Engineer: The target is a TetR family transcriptional regulator from Gammaproteobacteria, possibly a single domain: MTTQSQESRRIVASLAHRVGPNADSARIAQALATTLQDMDAALAPIIGNQGVVALYRRSLHLCTARHPQFAATCASVPASMDVLALGSVLVEQSDADALLFSEVMLTIFYELLTTLIGPSLTARLLRDVWGPSLSDTPSQEISP

The starting design is a 63-residue minibinder: SRSRDELYSEREERLWRLFERIVRRARREAEEAERRGEVDGEEERIEMMRRYVRVEFRRFMAQ

Folding the sequences together gives this model.
């Protein structure tokens, strides 16, 4: 197990906390959009807005290469990082597929970023993306 | 008619590889500068990377 695998699990857990139990595809799409916007805010100061778009587009590409069932979903998304357009496509999916897509997408995004800037800087820059979500977890937030 | 049906074209692949090269080079240069004592700490390394990436990527995208 790599350090990258542990951080990917934190991102997936953050998504799970944002959507809550029994979430439908609309709620899942909204949570993914929020997470991607948070990632954009954390990364754009470092790699620029166009850099974040490049990372996003590559993530979509690799998502279809690993999971061909998402090819139509990824083909429907514009080249720009338009998280509302992505959400509109996801609401057409089953709840299970929307969740799986979101988890795969965020995992690939994290993997790519780690390859570019290394695991230490990646973890530090994205701490606020999943930290606040995990902080809302009662047992972690209230712990003395 | 299908302006977006080629989600990942040869042009997109080339753009990604250029971006990857730029960022990895910026990271390497910043790490080298820290080893030489020209930058001190992570904040200065990040600023060096940001400047490098922004300048190089803007030049490419300006055509």
């Amino acid at each position: 197990m790599t350090t990258q695998s542990q951080e990917s699990r934190r991102i997936v857990a953050s998504l799970a906390h944002r959507v809550g139990p029994n979430a439908d595809s609309a709620r899942i799409a909204q949570a993914l959009a929020t997470t991607l916007q948070d990632m954009d805010a954390a990364l754009a100061p470092i790699i620029g807005n166009q850099g974040v778009v490049a990372l996003y587009r590559r993530s979509l590409h690799l998502c279809t290469a690993r999971h061909p069932q998402f090819a139509a979903t990824c083909a429907s998304v514009p080249a720009s990082m338009d998280v509302l357009a992505l959400g509109s496509v996801l609401v057409e999916q089953s709840d299970a597929d929307a969740l799986l897509f979101s988890e795969v997408m965020l995992t690939i995004f994290y993997e790519l970023l780690t390859t570019l800037i290394g695991p230490s800087l990646t973890a530090r820059l994205l701490r606020d993306v999943w930290g606040p979500s995990l902080s809302d977890t009662p047992s972690q937030e209230i712990s003395p | 008619s299908r302006s977006r049906d080629e989600l990942y074209s040869e042009r997109e692949e080339r753009l990604w590889r250029l971006f990857e090269r730029i960022v990895r080079r910026a990271r390497r240069e910043a790490e080298e500068a820290e080893r030489r004592g020209e930058v001190d700490g992570e904040e200065e390394r990040i600023e060096m990377m940001r400047r490098y990436v922004r300048v190089e990527f803007r030049r490419f995208m300006a055509q």

Where does it sit?

Analyst: All structures and binding effects here come from computation rather than measurement. The binder lays two helices across a helical, largely hydrophobic surface. From the first, Trp16 contacts target Ala54, Leu55, Arg58, Leu112 and Leu116, while Glu13 forms a salt bridge with target Arg58. The second helix covers target Pro45, Ile46, Ile47, Ile117 and Leu121, and binder Glu42 pairs with target Arg124.

Engineer: What does Leu7Phe/Arg24Leu do?

Analyst: Predicted binding is improved, and this becomes the working design. Leu7, in the binder's N-terminal loop, has no lasting contact. Phe7 reaches target Leu60, His61, Thr64, Cys74 and Ala75, and its backbone hydrogen-bonds to target Arg57. In the first helix, Arg24 only grazes target Thr115 and Leu116, whereas Leu24 rests against Leu116. Binder Tyr8 also gains target Arg57, though Trp16 loses target Leu116. Both substitutions plausibly bury more nonpolar surface, but their shares can't be separated.

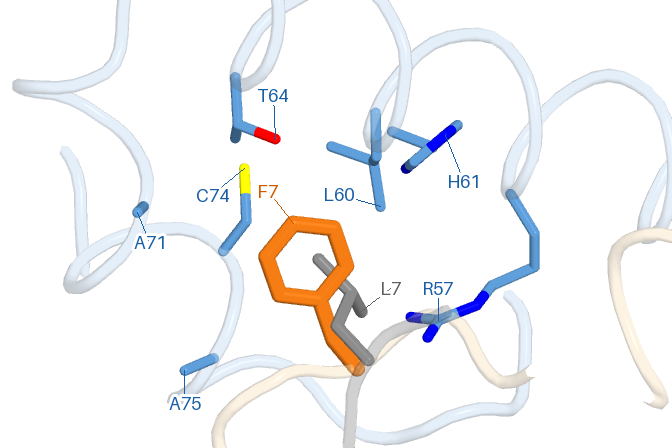
Leu7Phe near target Arg57, His61, Thr64, Cys74 and Ala75, with the old side chain gray, the new one orange and target residues blue. The close-ups each come from a single predicted structure, whose polar contacts are dashed; the text follows the consensus of the predictions, so the two can differ.

Engineer: And Phe19Val/Arg27His/Glu42His on top of that?

Analyst: This improves predicted binding, so all three are kept. In the first helix, the smaller Val19 retains target Gly51 and Ala54 but gives up Ile47 and Leu116, which binder Val23 and Trp16 respectively pick up. His27 stays against target Ile117, and its hydrogen bond goes to that residue's backbone, where Arg27 used Thr115's. In the second helix, His42 trades the salt bridge with target Arg124 for a hydrogen bond to Ser120, while touching Leu121 and Arg124. Compact side chains may let the helices settle more closely.

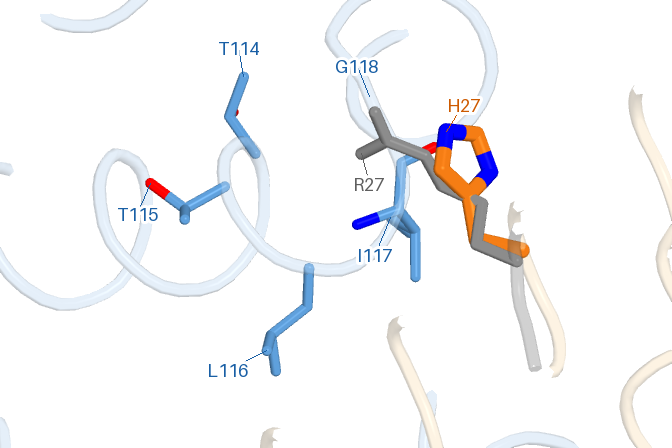
Arg27His beside target Thr115, Leu116, Ile117 and Gly118.

Engineer: How about Glu43Asp/Ile46Leu/Val53Ile, all in the second helix?

Analyst: The set is carried forward, with predicted binding improved. Glu43 has no steady partner, but the shorter Asp43 forms a salt bridge with target Arg124. Binder Leu46 keeps target Ile46 and Leu121 and adds Leu125, while Ile53, like the valine before it, contacts target Ile47. Binder His42 also settles against target Ser120, and Arg45 against target Leu121. The likely benefit is a snugger hydrophobic fit with a charge pair at its edge.

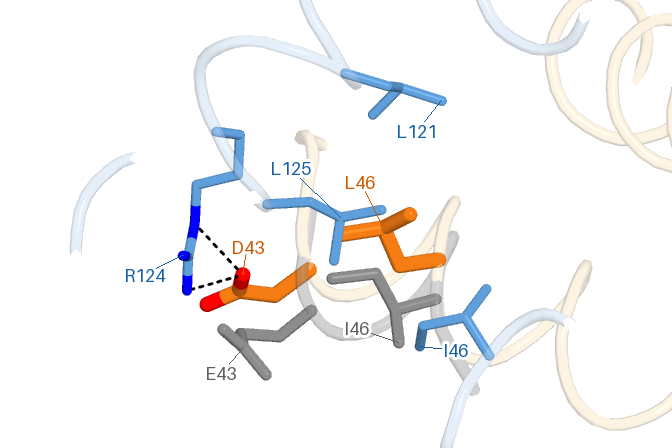
Ile46Leu and Glu43Asp with target Ile46, Leu121, Arg124 and Leu125.

Engineer: What happens with Phe7Met/Leu46Phe?

Analyst: Predicted binding is sharply reduced, and the working design stands. Met7 holds none of the phenylalanine's contacts with target Thr64, Cys74 and Ala75. Phe46 keeps the leucine's partners and adds target Arg124, but binder His42 no longer lies against target Ser120. Losing the loop's anchor is a plausible cause, although a ring at 46 might also crowd its neighbors.

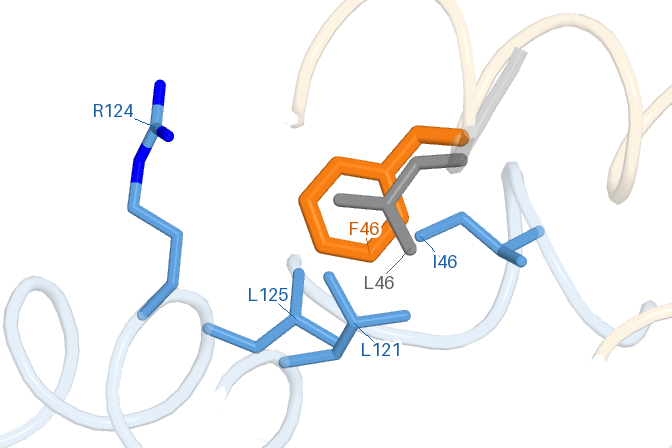
Leu46Phe among target Ile46, Leu121, Arg124 and Leu125.

Engineer: What about Arg2Glu/Asp40His/Tyr52Ile?

Analyst: Predicted binding is essentially unchanged, and none is adopted. Binder positions 2 and 40 lie in loops and 52 in the second helix. None engages the target before or after, which probably explains why even a charge reversal is tolerated.

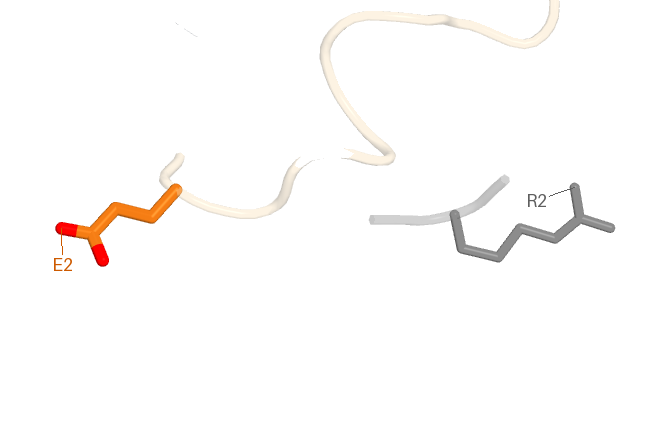
Arg2Glu, with the old binder laid onto the new pose and no target residue close enough to draw.

Engineer: How does Ser3Pro/Glu10Arg/Arg45Gln fare?

Analyst: It leaves predicted binding about where it was, so the working design stays. Binder positions 3, in the N-terminal loop, and 10, in the first helix, have no steady target contact with either residue. Arg45 leans on target Leu121, while the shorter Gln45 only brushes it, suggesting that this contact contributes little.

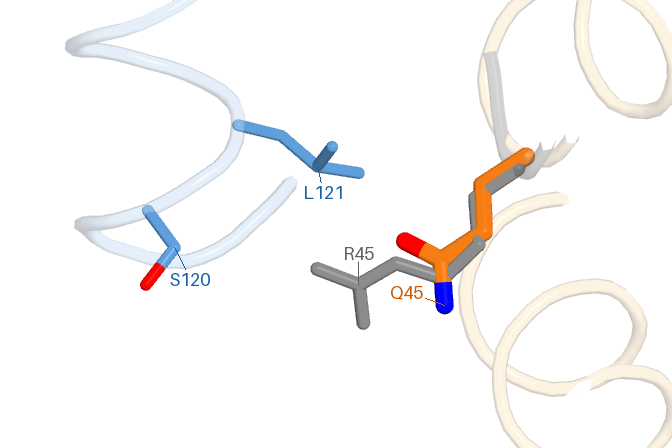
Arg45Gln near target Ser120 and Leu121.

Engineer: And Asp5Thr/Asp40His/Arg45Gln?

Analyst: Predicted binding is effectively unchanged, and the candidate is set aside. Gln45 again loosens the contact with target Leu121. The binder's two loop aspartates have no target partners, and their replacements find none, so those negative charges appear dispensable.

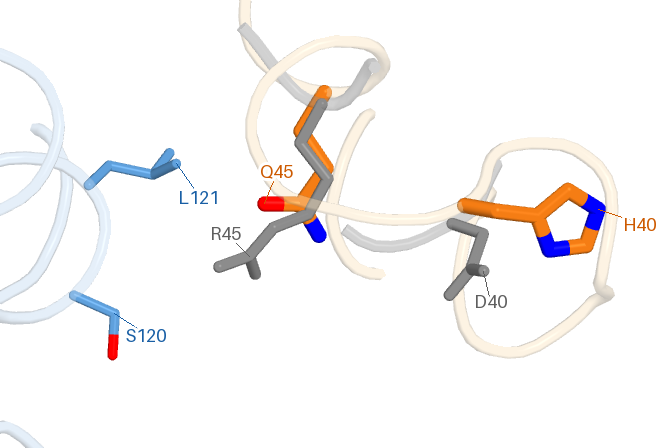
Arg45Gln and Asp40His, shown with target Ser120 and Leu121.

Engineer: What comes of Phe7Met/Trp16Ser/Leu46Tyr?

Analyst: Predicted binding is greatly reduced, and nothing is kept. The candidate has no reliable placement, so its contacts can't be read. In the working design, Trp16 spans the target patch from Ala54 to Leu116, which a small polar serine could hardly cover. Binder Phe7 and Leu46 hold other nonpolar patches, so any of the three substitutions could contribute.

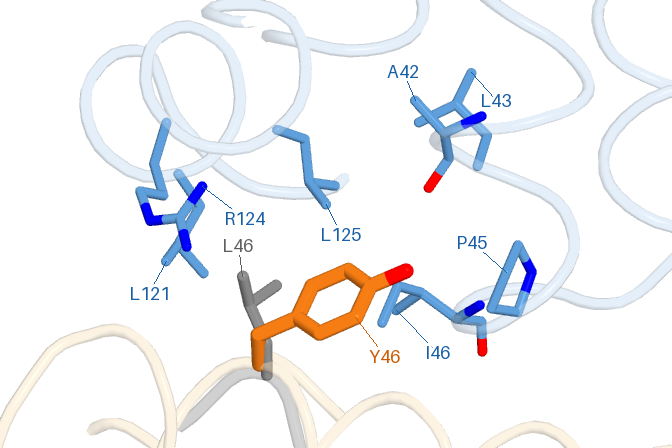
Leu46Tyr near target Ile46, Leu121, Arg124 and Leu125, with the candidate laid onto the earlier design's pose.

Engineer: What does Leu46Tyr/Arg50Glu give?

Analyst: A large reduction in predicted binding, so both are dropped. Tyr46 hydrogen-bonds to the backbone of target Leu121 and touches Leu121 and Arg124, but loses the leucine's contacts with target Ile46 and Leu125. Glu50 keeps target Ile46 and loses Pro45. Binder His27 also loses its hydrogen bond, and His42 its packing against target Ser120 and Leu121. One new hydrogen bond apparently can't repay this wider disturbance, whichever substitution causes it.

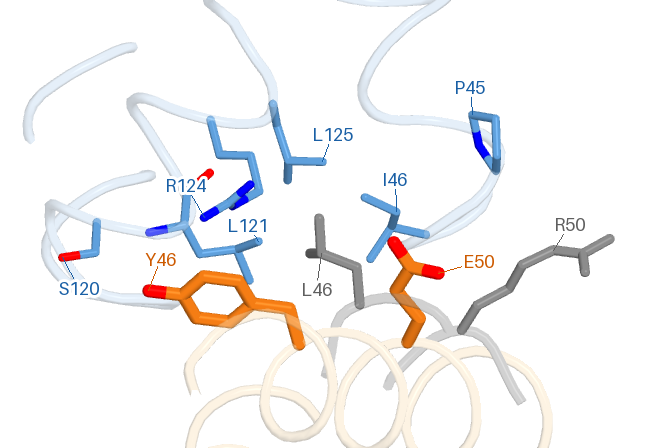
Leu46Tyr and Arg50Glu with target Pro45, Ile46, Leu121, Arg124 and Leu125.

Engineer: And Asp5Thr/Arg45Gln as a pair?

Analyst: Predicted binding shows no real change, and the working design remains. Binder position 5 stays clear of the target, and Gln45 just skims target Leu121. The outcome is the same with or without Asp40His, so that substitution looks neutral.

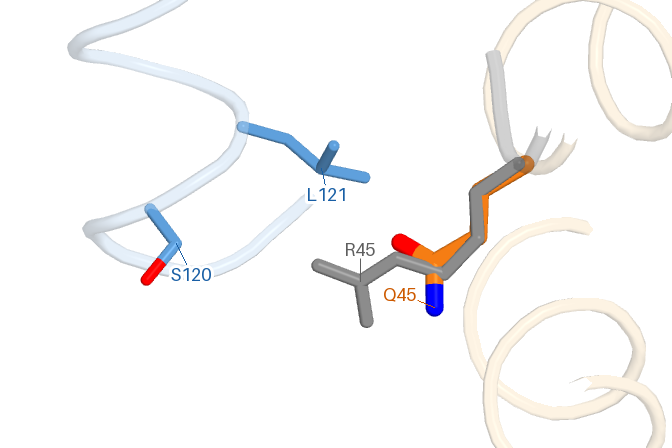
Arg45Gln alongside target Ser120 and Leu121.

Engineer: How does Phe7Met/Tyr8Trp/Leu15Phe do?

Analyst: Here predicted binding is heavily reduced, with no trustworthy pose, and the candidate is discarded. In the working design, Tyr8 lies against target Arg57, Arg58 and His61, and Leu15, in the first helix, against target Ala54. Larger rings might not fit there, but the phenylalanine at 7 is also gone, so the cause remains open.

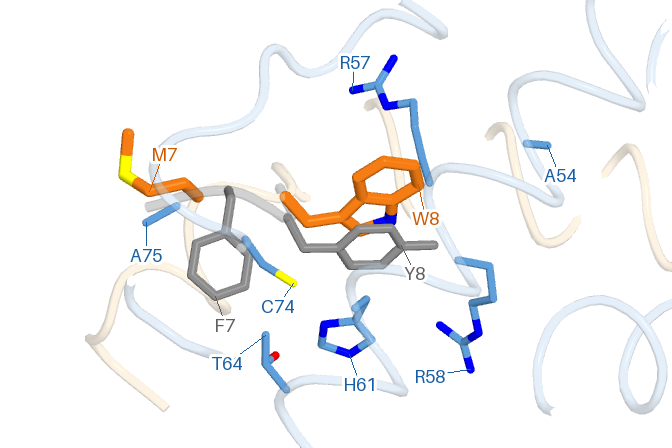
Tyr8Trp and Phe7Met near target Arg57, Arg58, His61, Thr64 and Cys74, with the candidate laid onto the earlier design's pose.

Engineer: What about Glu12Pro/His42Arg/Leu46Val?

Analyst: Predicted binding is reduced by a wide margin, and the working design holds. No dependable pose emerges, so I can only reason from chemistry. Proline removes the salt bridge between binder Glu12 and target Arg57 and may distort the first helix. Arg42 would put a positive charge near target Arg124, and Val46 may be too short to reach target Leu125.

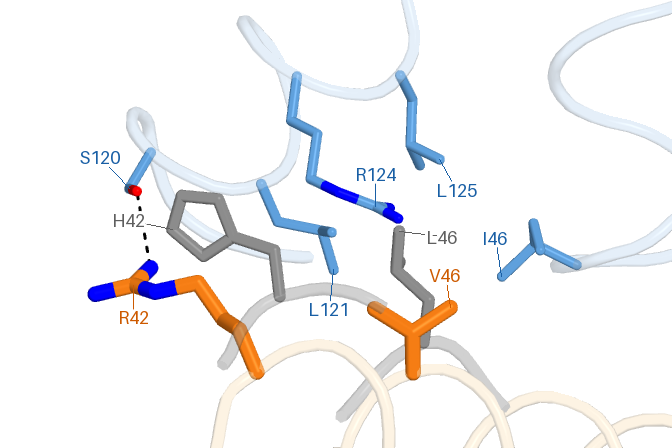
His42Arg and Leu46Val with target Ile46, Ser120, Leu121, Arg124 and Leu125.

Engineer: And Phe7Thr/Met49Phe?

Analyst: The pair strongly reduces predicted binding and isn't retained. Thr7 makes a backbone hydrogen bond to target Arg57 but leaves Thr64, Cys74 and Ala75 uncovered. In the second helix, Met49 touches target Ile117, and Phe49 adds target Ile46 and Leu121. Yet binder Val23 loses target Ile47, His27 its hydrogen bond, and His42 its packing against target Ser120. The added bulk may displace those neighbors while the loop loses its grip.

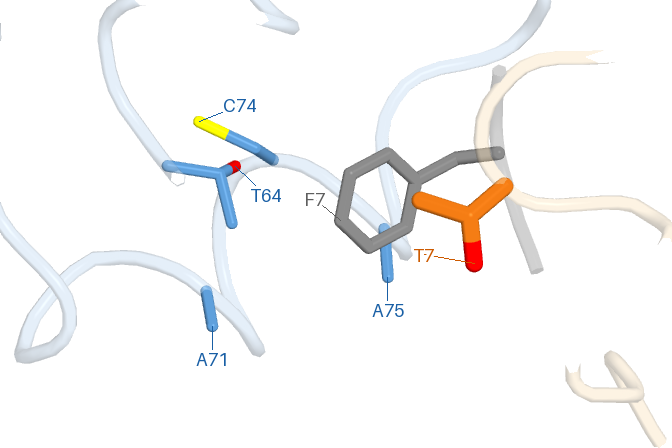
Phe7Thr near target Thr64, Ala71, Cys74 and Ala75.

Engineer: What is the effect of His27Phe/Arg50Lys?

Analyst: Predicted binding is reduced, so the working design keeps both original residues. Phe27 touches target Ile117 and adds Leu121, but its ring can't make histidine's hydrogen bond to the Ile117 backbone. Lys50 retains target Pro45 while losing target Ile46, and binder Arg45 comes off target Leu121. Either the missing hydrogen bond or the thinner packing could explain it.

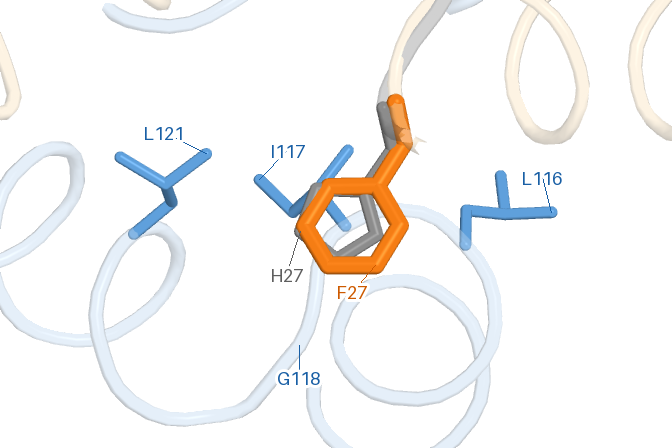
His27Phe beside target Leu116, Ile117, Gly118 and Leu121.

Engineer: How about Asp40His/Met61Leu?

Analyst: With these, predicted binding is about unchanged, and neither is taken up. His40 makes no steady contact. Near the binder's C-terminus, Leu61 reaches target Gln50, which Met61 doesn't hold in the working design. Binder Phe57 gains target Gly51, while Arg45 loses target Leu121. These peripheral shifts seem to be minor or to cancel.

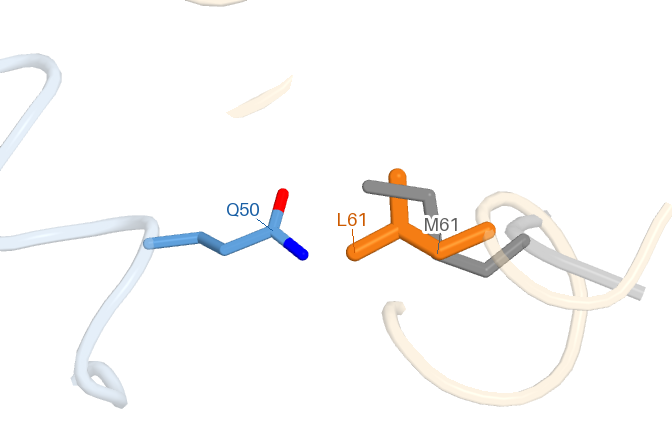
Met61Leu next to target Gln50.

Engineer: What does Arg11Gln/His27Tyr/Arg45Trp do?

Analyst: Predicted binding is severely reduced, no credible pose is found, and the substitutions are dropped. Binder Arg11, in the first helix, has no steady target contact to lose. Tyr27 may be too long to reproduce histidine's hydrogen bond to target Ile117, and Trp45 could crowd target Leu121. Neither explanation is tested alone.

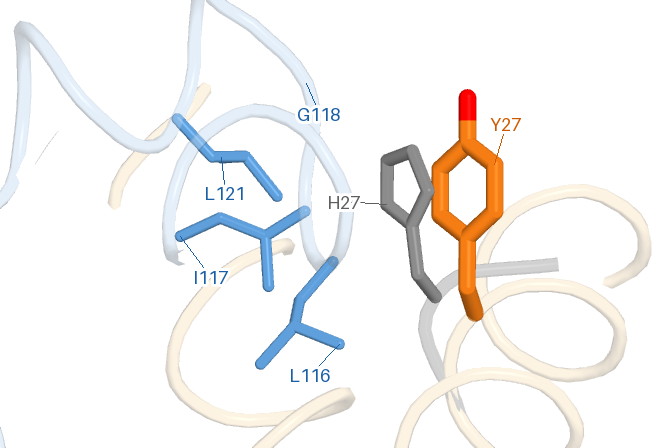
His27Tyr near target Leu116, Ile117, Gly118 and Leu121, with the candidate laid onto the earlier design's pose.

Engineer: Which design comes out best overall?

Analyst: The one carrying Leu7Phe/Phe19Val/Arg24Leu/Arg27His/Glu42His/Glu43Asp/Ile46Leu/Val53Ile. Its predicted binding is greatly improved over the start, and its interface is modelled with confidence.

Its sequence is: SRSRDEFYSEREERLWRLVERIVLRAHREAEEAERRGEVDGHDERLEMMRRYIRVEFRRFMAQ

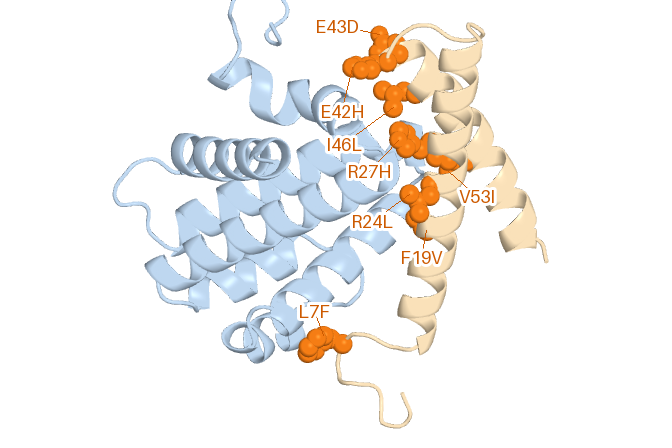
The whole final complex, with the target pale blue, the binder pale orange and side chains that differ from the start as orange spheres.

Engineer: So what does this target want from a binder?

Analyst: The predictions favor aromatic anchors at one end: binder Phe7 on target Thr64, Cys74 and Ala75, Tyr8 by target Arg57 and His61, and Trp16 between target Ala54 and Leu116. They favor aliphatic residues at binder positions 15, 19, 23, 24, 46, 49 and 53, especially leucine at 46, facing target Ile46, Leu121 and Leu125.

Around that core, the best design uses histidines at 27 and 42 to hydrogen-bond with the target's Ile117 backbone and Ser120. Its Glu12, Glu13 and Asp43 pair with target Arg57, Arg58 and Arg124, and its Arg50 covers target Pro45 and Ile46.

The predictions disfavor candidates that replace Phe7 or Trp16, put aromatic rings or valine at 46, enlarge 49, or swap His27 for phenylalanine or tyrosine, though each such change comes with other substitutions. Binder positions 2, 3, 5, 10, 40, 52 and 61 tolerate the replacements tried, as 45 does glutamine, without any predicted gain.